Designing a minibinder against the ribosomal silencing factor RsfS

The site on RsfS poses a mixed chemical problem. Aromatic and aliphatic side chains from strands, helices and loops lie beside acidic groups and exposed backbone, so a binder must cover oily surface without stranding polar atoms. All structures here are models, and computation alone decides whether a change strengthens, weakens or preserves binding.

The target, from Nitrospirales: MNPRSKALEAAQAAIETKARDIVIFEVGELTTIADYMVICSAQSHRQVQAVMRHVENRLKNLKTLPQSIEGTEAAVWILMDYGDIMVHIFTNDIREYYGLDSVWGDAPSQVFENEPSTMAAGRTMG

The starting 93-residue binder: EVREFRRKVLELFEKIRESHDSEELDEAEEEFQEVPEELEEEAKSPKPNTETITSILKELFHILIDYLPKVGPGFGEPFPELLKAVARFISKQ

Co-folded model of the target and the binder:
């Protein structure tokens, strides 16, 4: 599975577990450590772990395994390193505190909306 | 650029030590100085390996994420500044 497809599947898994502020940064022109970074937020450390498990399970069903996963015990910032993509799952306060998004702000990015639900989730479909 | 990165790291660890001092800080600081040296050594080798260089750069993120939960977010600006220094160093390489 190519790197872009891995990033999209990880973002979809994050959507399904109701993560918020889901962004894919195309960072391959800025750094060699990954082609894409998927960054998302959850409301609690329990939800951070749930997002991580769903991303892991979704990609595992597509025969894609992480090289490493860091930060699972405290679950305020989990890094899932797949080699060509990195998935960052933060609690909201920790994402704002460290400001990782600003580091890659010059990269092309794509924002993903939360699931369409009874909440105001933007447009219904494109 | 290694020299500038190491100078910034030392400055940030000095600020962190104003409120916290531990063997974990000594170990983390040592790792943040050793990793750039490993990068220079691989870059100077007869056949530099790009995958090895990439793995060395990734190690900086892994060290940060392993270290940060042990200290917590209570030390003000030095930890976000350390993340920014690491990310800028990685982006320049």

The binder meets the target through helix 3, helix 4 and the loop between them. Each mutant is built on and compared with the template, the best design so far. All substitutions are in the binder.

In the P73G mutant, the bond with the target is predicted to be far weaker than in the template. Loop residue P73 packs against target I94 and Y97, and its backbone hydrogen-bonds to Y97. With glycine, no reliable complex emerges, perhaps because the loop loses both packing surface and rigidity.

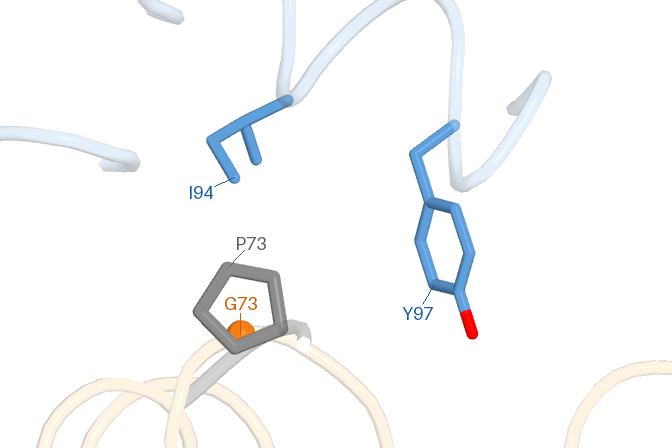
P73G beside target I94 and Y97, with the old side chain gray, the new one orange and target residues blue. In every panel, a dashed line is a polar contact in that particular model; some don't hold up in repeat predictions, and the text doesn't count them.

Under K58R, interaction with the target is predicted to be favoured. In helix 3, the lysine forms a salt bridge with target D81, hydrogen-bonds to the G83 backbone and lies against I33 and M86. Arginine keeps all this and adds hydrogen bonds to target Q67 and the I33 backbone, probably because its guanidinium group can serve several acceptors at once. This mutant becomes the template.

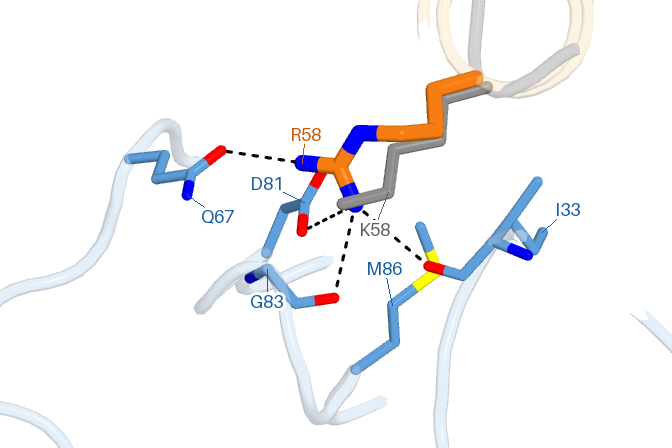
K58R with target I33, Q67, D81, G83 and M86.

R58K+P78N+K84E+S91L sends predicted binding far down. No dependable pose is found. The reversion gives up arginine's extra hydrogen bonds, while the helix 4 substitutions replace residues with little or no target contact. Since the starting design docks with lysine, the reversion alone is unlikely to explain the collapse.

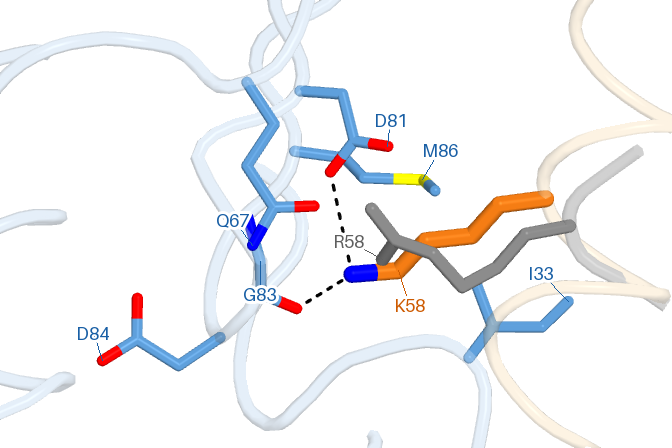
R58K with target I33, Q67, D81, G83, D84 and M86.

Adding L68I+F79I+A87L+I90E is expected to make binding weaker. Binder I68 adds target W77 to its contact with Y98, I79 moves from target Y97 to W77, and L87 leaves target V103 for L30, T31 and W104. E90 trades packing on target I33 for hydrogen bonds to T32. Elsewhere, binder G76 and P80 lose hold of target Y97, and R58 of Q67, suggesting that the new contacts do not repay the old.

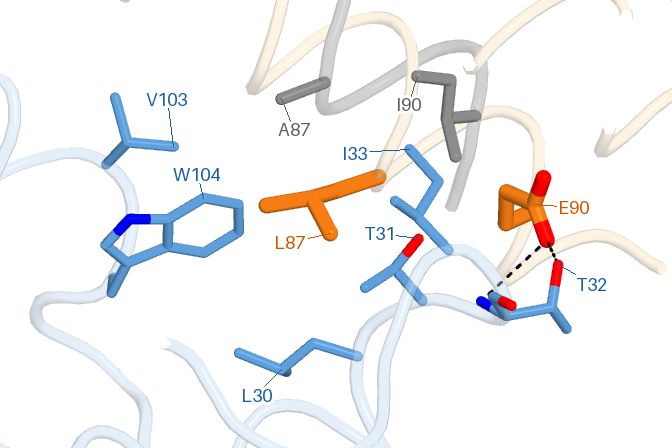
I90E and A87L with target L30, T31, T32, I33, V103 and W104, the old binder laid onto the new pose.

In the P73M mutant, the modelled bond with the target is much weaker, and docking is uncertain. The proline makes no persistent target contact in this template, so lost contacts do not explain the result. It may help shape the loop in this setting.

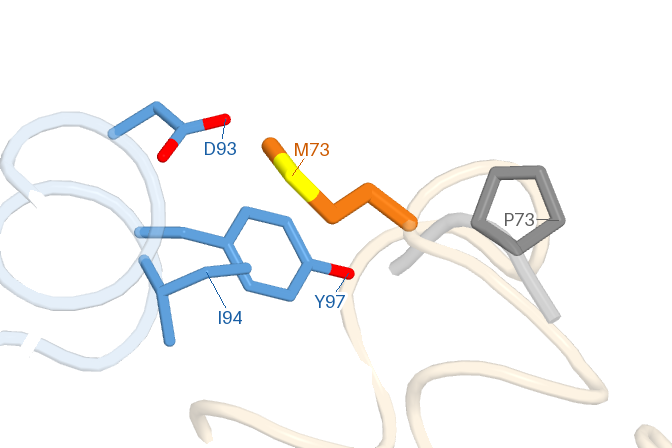
P73M near target D93, I94 and Y97.

Under I65W+F79W, interaction is predicted to be strongly disfavoured. Binder I65, in helix 3, rests on target W77 and L79, and F79, in helix 4, on target Y97. The mutant has no convincing pose, possibly because one or both indole rings are too bulky.

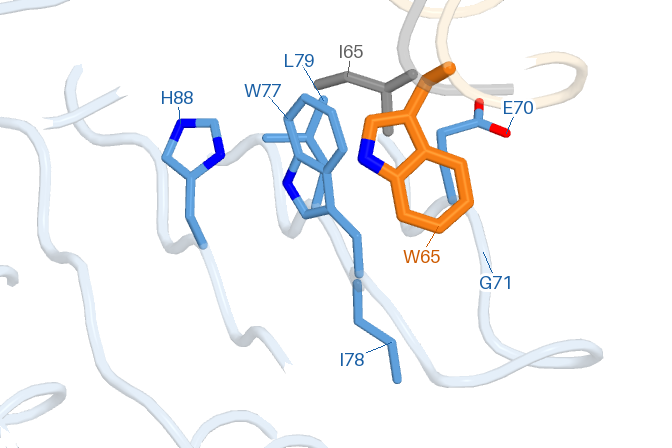
I65W with target E70, G71, W77, I78, L79 and H88.

P80E takes computed binding sharply down, again without a trustworthy complex. P80, in helix 4, sits against target Y97 and Y98. A charged glutamate is plausibly a poor replacement for a compact nonpolar ring on this aromatic surface.

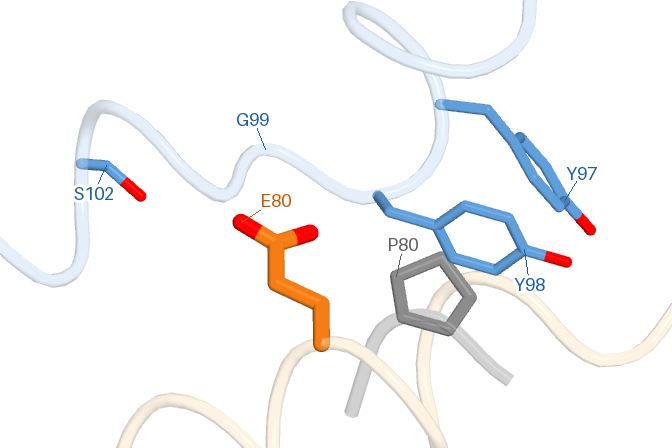
P80E with target Y97, Y98, G99 and S102.

Adding R58K+F61Y+G76D+P80E is expected to make binding far weaker. Binder F61 covers target I33, M86 and H88, and the G76 backbone hydrogen-bonds to target Y97, but the mutant cannot be placed with confidence. P80E alone has that effect, so little is learned about the other substitutions.

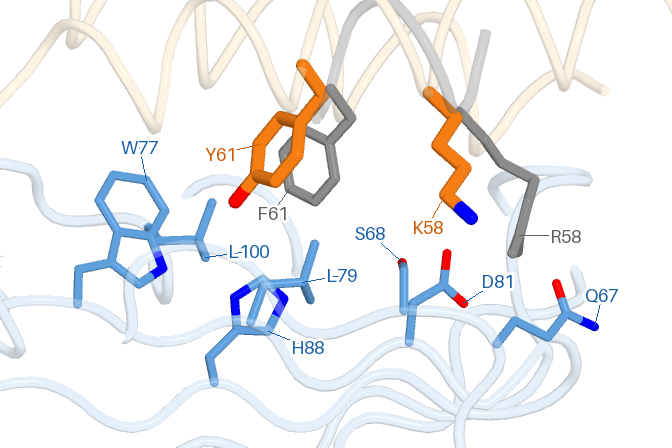
R58K and F61Y with target Q67, S68, W77, L79, D81, H88 and L100, the mutant laid onto the earlier design's pose.

In the P69I+S91R mutant, the bond with the target is predicted to be far stronger. In helix 3, P69 touches target V76, whereas isoleucine lies across E70, G71 and W77. In helix 4, S91 only grazes the target, but arginine reaches along target L30 and W104, hydrogen-bonds to the V103 backbone and forms a salt bridge with D106. Its long stem and charged tip seem suited to this mixed patch. Binder F61 also gains target M37. Either substitution may drive the gain, and both enter the template.

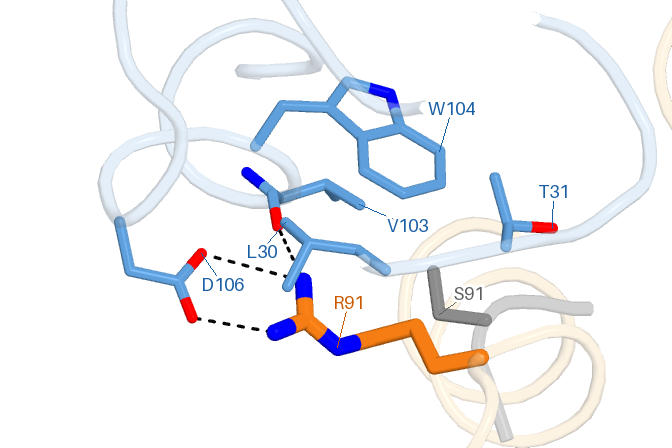
S91R with target L30, T31, V103, W104 and D106.

Under G74S, the predicted interaction is essentially unaffected. This loop position hydrogen-bonds to target Y97 through its backbone, which either residue can supply. The template keeps glycine.

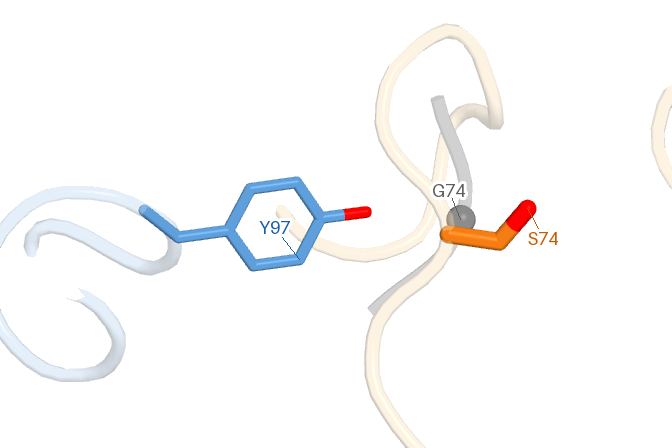
G74S beside target Y97.

I65L+D66M+K84I+K92L drives modelled binding far down. Binder L65 still contacts target W77 and L79, M66 replaces a like-charge approach to target E70 with packing, and position 84 remains marginal. Binder K92, however, packs along target L30, T31 and T32 and hydrogen-bonds to the G28 and L30 backbone, and leucine keeps none of this. F61 also loses target M37. These losses may be responsible, though no substitution is isolated.

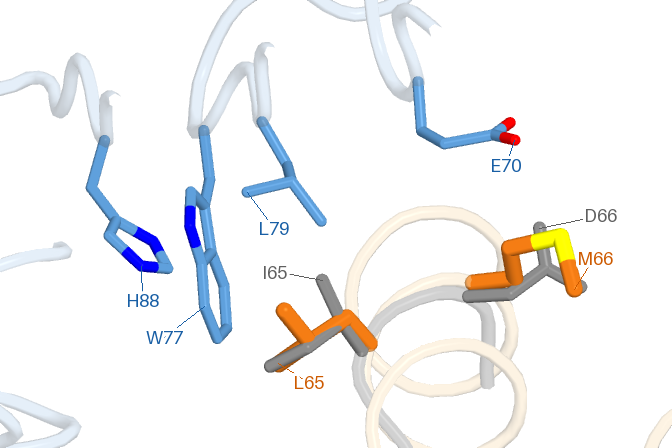
I65L and D66M with target E70, W77, L79 and H88.

Adding I69V is expected to make binding little different. Valine loses target E70 but still covers G71 and W77, which suggests that the shorter branched side chain suffices. Isoleucine stays.

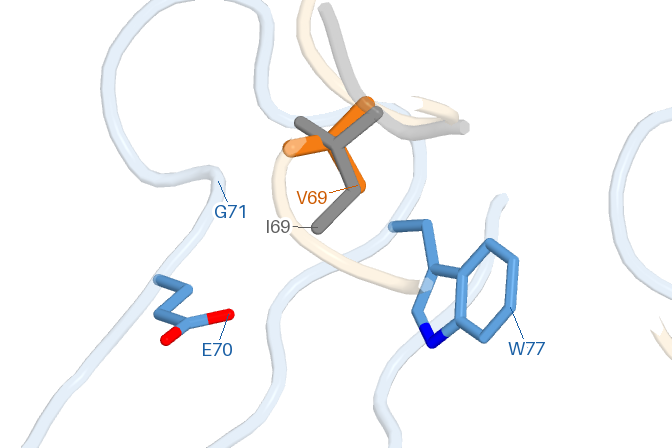
I69V with target E70, G71 and W77.

In the I65V+V71L+P73M+F79A mutant, the computed bond with the target is stronger. Binder V65 retains target W77 and L79, and L71 just brushes Y98. M73 extends the proline's present contacts with target I94 and Y97 to D93, while A79 touches both Y97 and Y98, where phenylalanine touches only Y97. Binder G72 gains a backbone hydrogen bond to target Y98, and H62 packs against target E70 and L79. Smaller side chains may let the surfaces settle closer. P73M, so damaging alone in an earlier template, evidently depends on context. All four are carried forward.

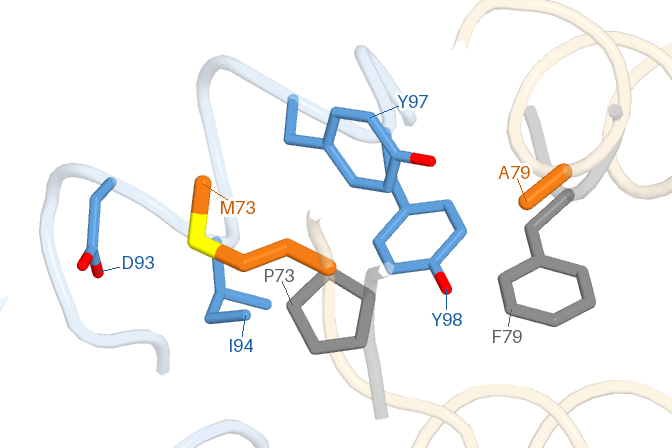
P73M and F79A with target D93, I94, Y97 and Y98.

Under F61Y+A87I, interaction is predicted to be about unchanged. Tyrosine keeps the ring's contacts with target I33, M37, M86 and H88 and adds a hydrogen bond to H88. Isoleucine adds target W104 to alanine's contact with V103. The extra contacts bring no clear net benefit, and the template stands.

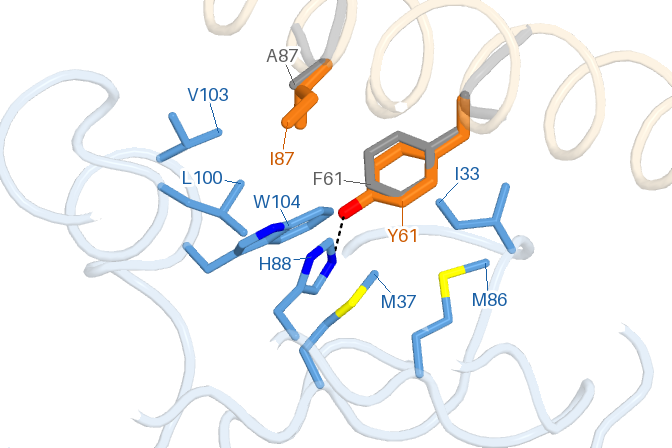
F61Y and A87I with target I33, M37, M86, H88, L100, V103 and W104.

V65P+D66S+I69N+L83Y pushes predicted binding steeply down. Binder P65 keeps its contacts but may distort helix 3, and S66 hardly reaches target E70. N69 abandons target E70, G71 and W77 for A74. In helix 4, Y83 keeps leucine's contacts with target Y98 and L100, adds W77 and V103, and hydrogen-bonds to W104, yet binder G72 loses its bond to Y98. A disturbed helix and lost nonpolar cover could outweigh these additions.

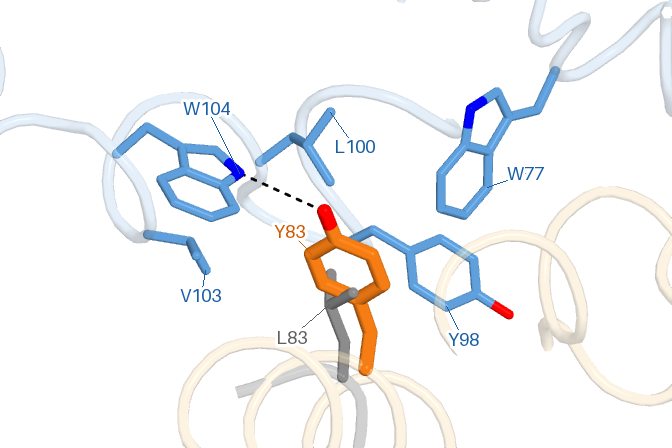
L83Y with target W77, Y98, L100, V103 and W104.

Adding R58A+M73L is expected to make binding much weaker. Alanine still touches target I33 but forfeits the salt bridge to D81 and the hydrogen bonds to Q67, I33 and G83. Leucine keeps target I94 and Y97 and loses D93. New backbone hydrogen bonds from binder I90 and K92 do not compensate. Given the earlier effect of K58R, removing arginine is the likelier cause.

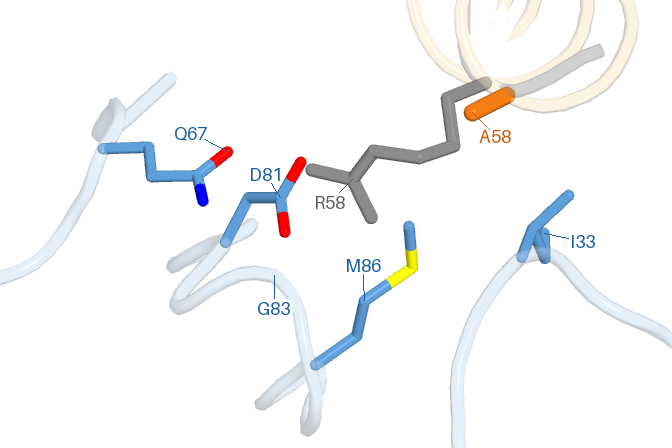
R58A with target I33, Q67, D81, G83 and M86.

In the A43L mutant, the predicted bond with the target is about as strong as in the template. This helix 2 position lies away from the interface with either residue, and the substitution is not kept.

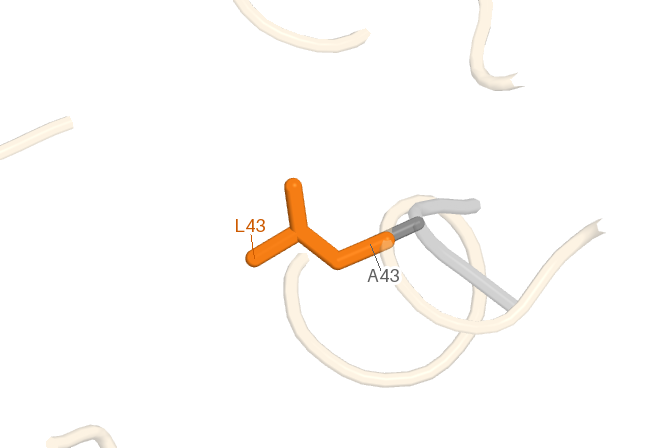
A43L, with no target residue close enough to be drawn.

The best design thus carries K58R+I65V+P69I+V71L+P73M+F79A+S91R. It docks with confidence and is predicted to bind far better than the starting design.

Its sequence: EVREFRRKVLELFEKIRESHDSEELDEAEEEFQEVPEELEEEAKSPKPNTETITSILRELFHILVDYLIKLGMGFGEPAPELLKAVARFIRKQ

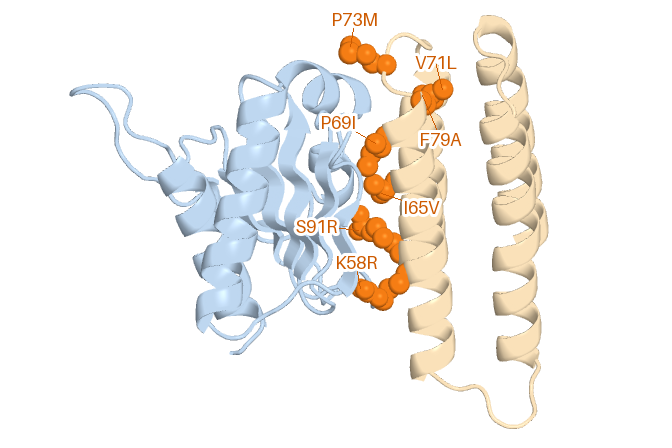
The final complex, with the target pale blue, the binder pale orange and side chains that differ from the start as orange spheres.

The predictions favor a nonpolar centre flanked by arginines. Binder position 58 prefers arginine, which pairs with target D81 and nearby hydrogen-bond acceptors, while arginine at 91, introduced together with I69, reaches target D106. Between them, the models favor an aromatic ring at 61 over target I33, M37, M86 and H88, and modest branched side chains at 65 and 69 against target W77. Binder H62 hydrogen-bonds to target E70 and D81.

Target Y97 and Y98 appear to want backbone hydrogen bonds from the binder's loop and compact nonpolar neighbours, with proline at 80, alanine at 79 and leucine at 83. Methionine at 73 is favored only in the company of other changes. The predictions argue against glycine at 73 and glutamate at 80 and, less directly, against alanine at 58, paired tryptophans at 65 and 79, and proline at 65 combined with asparagine at 69.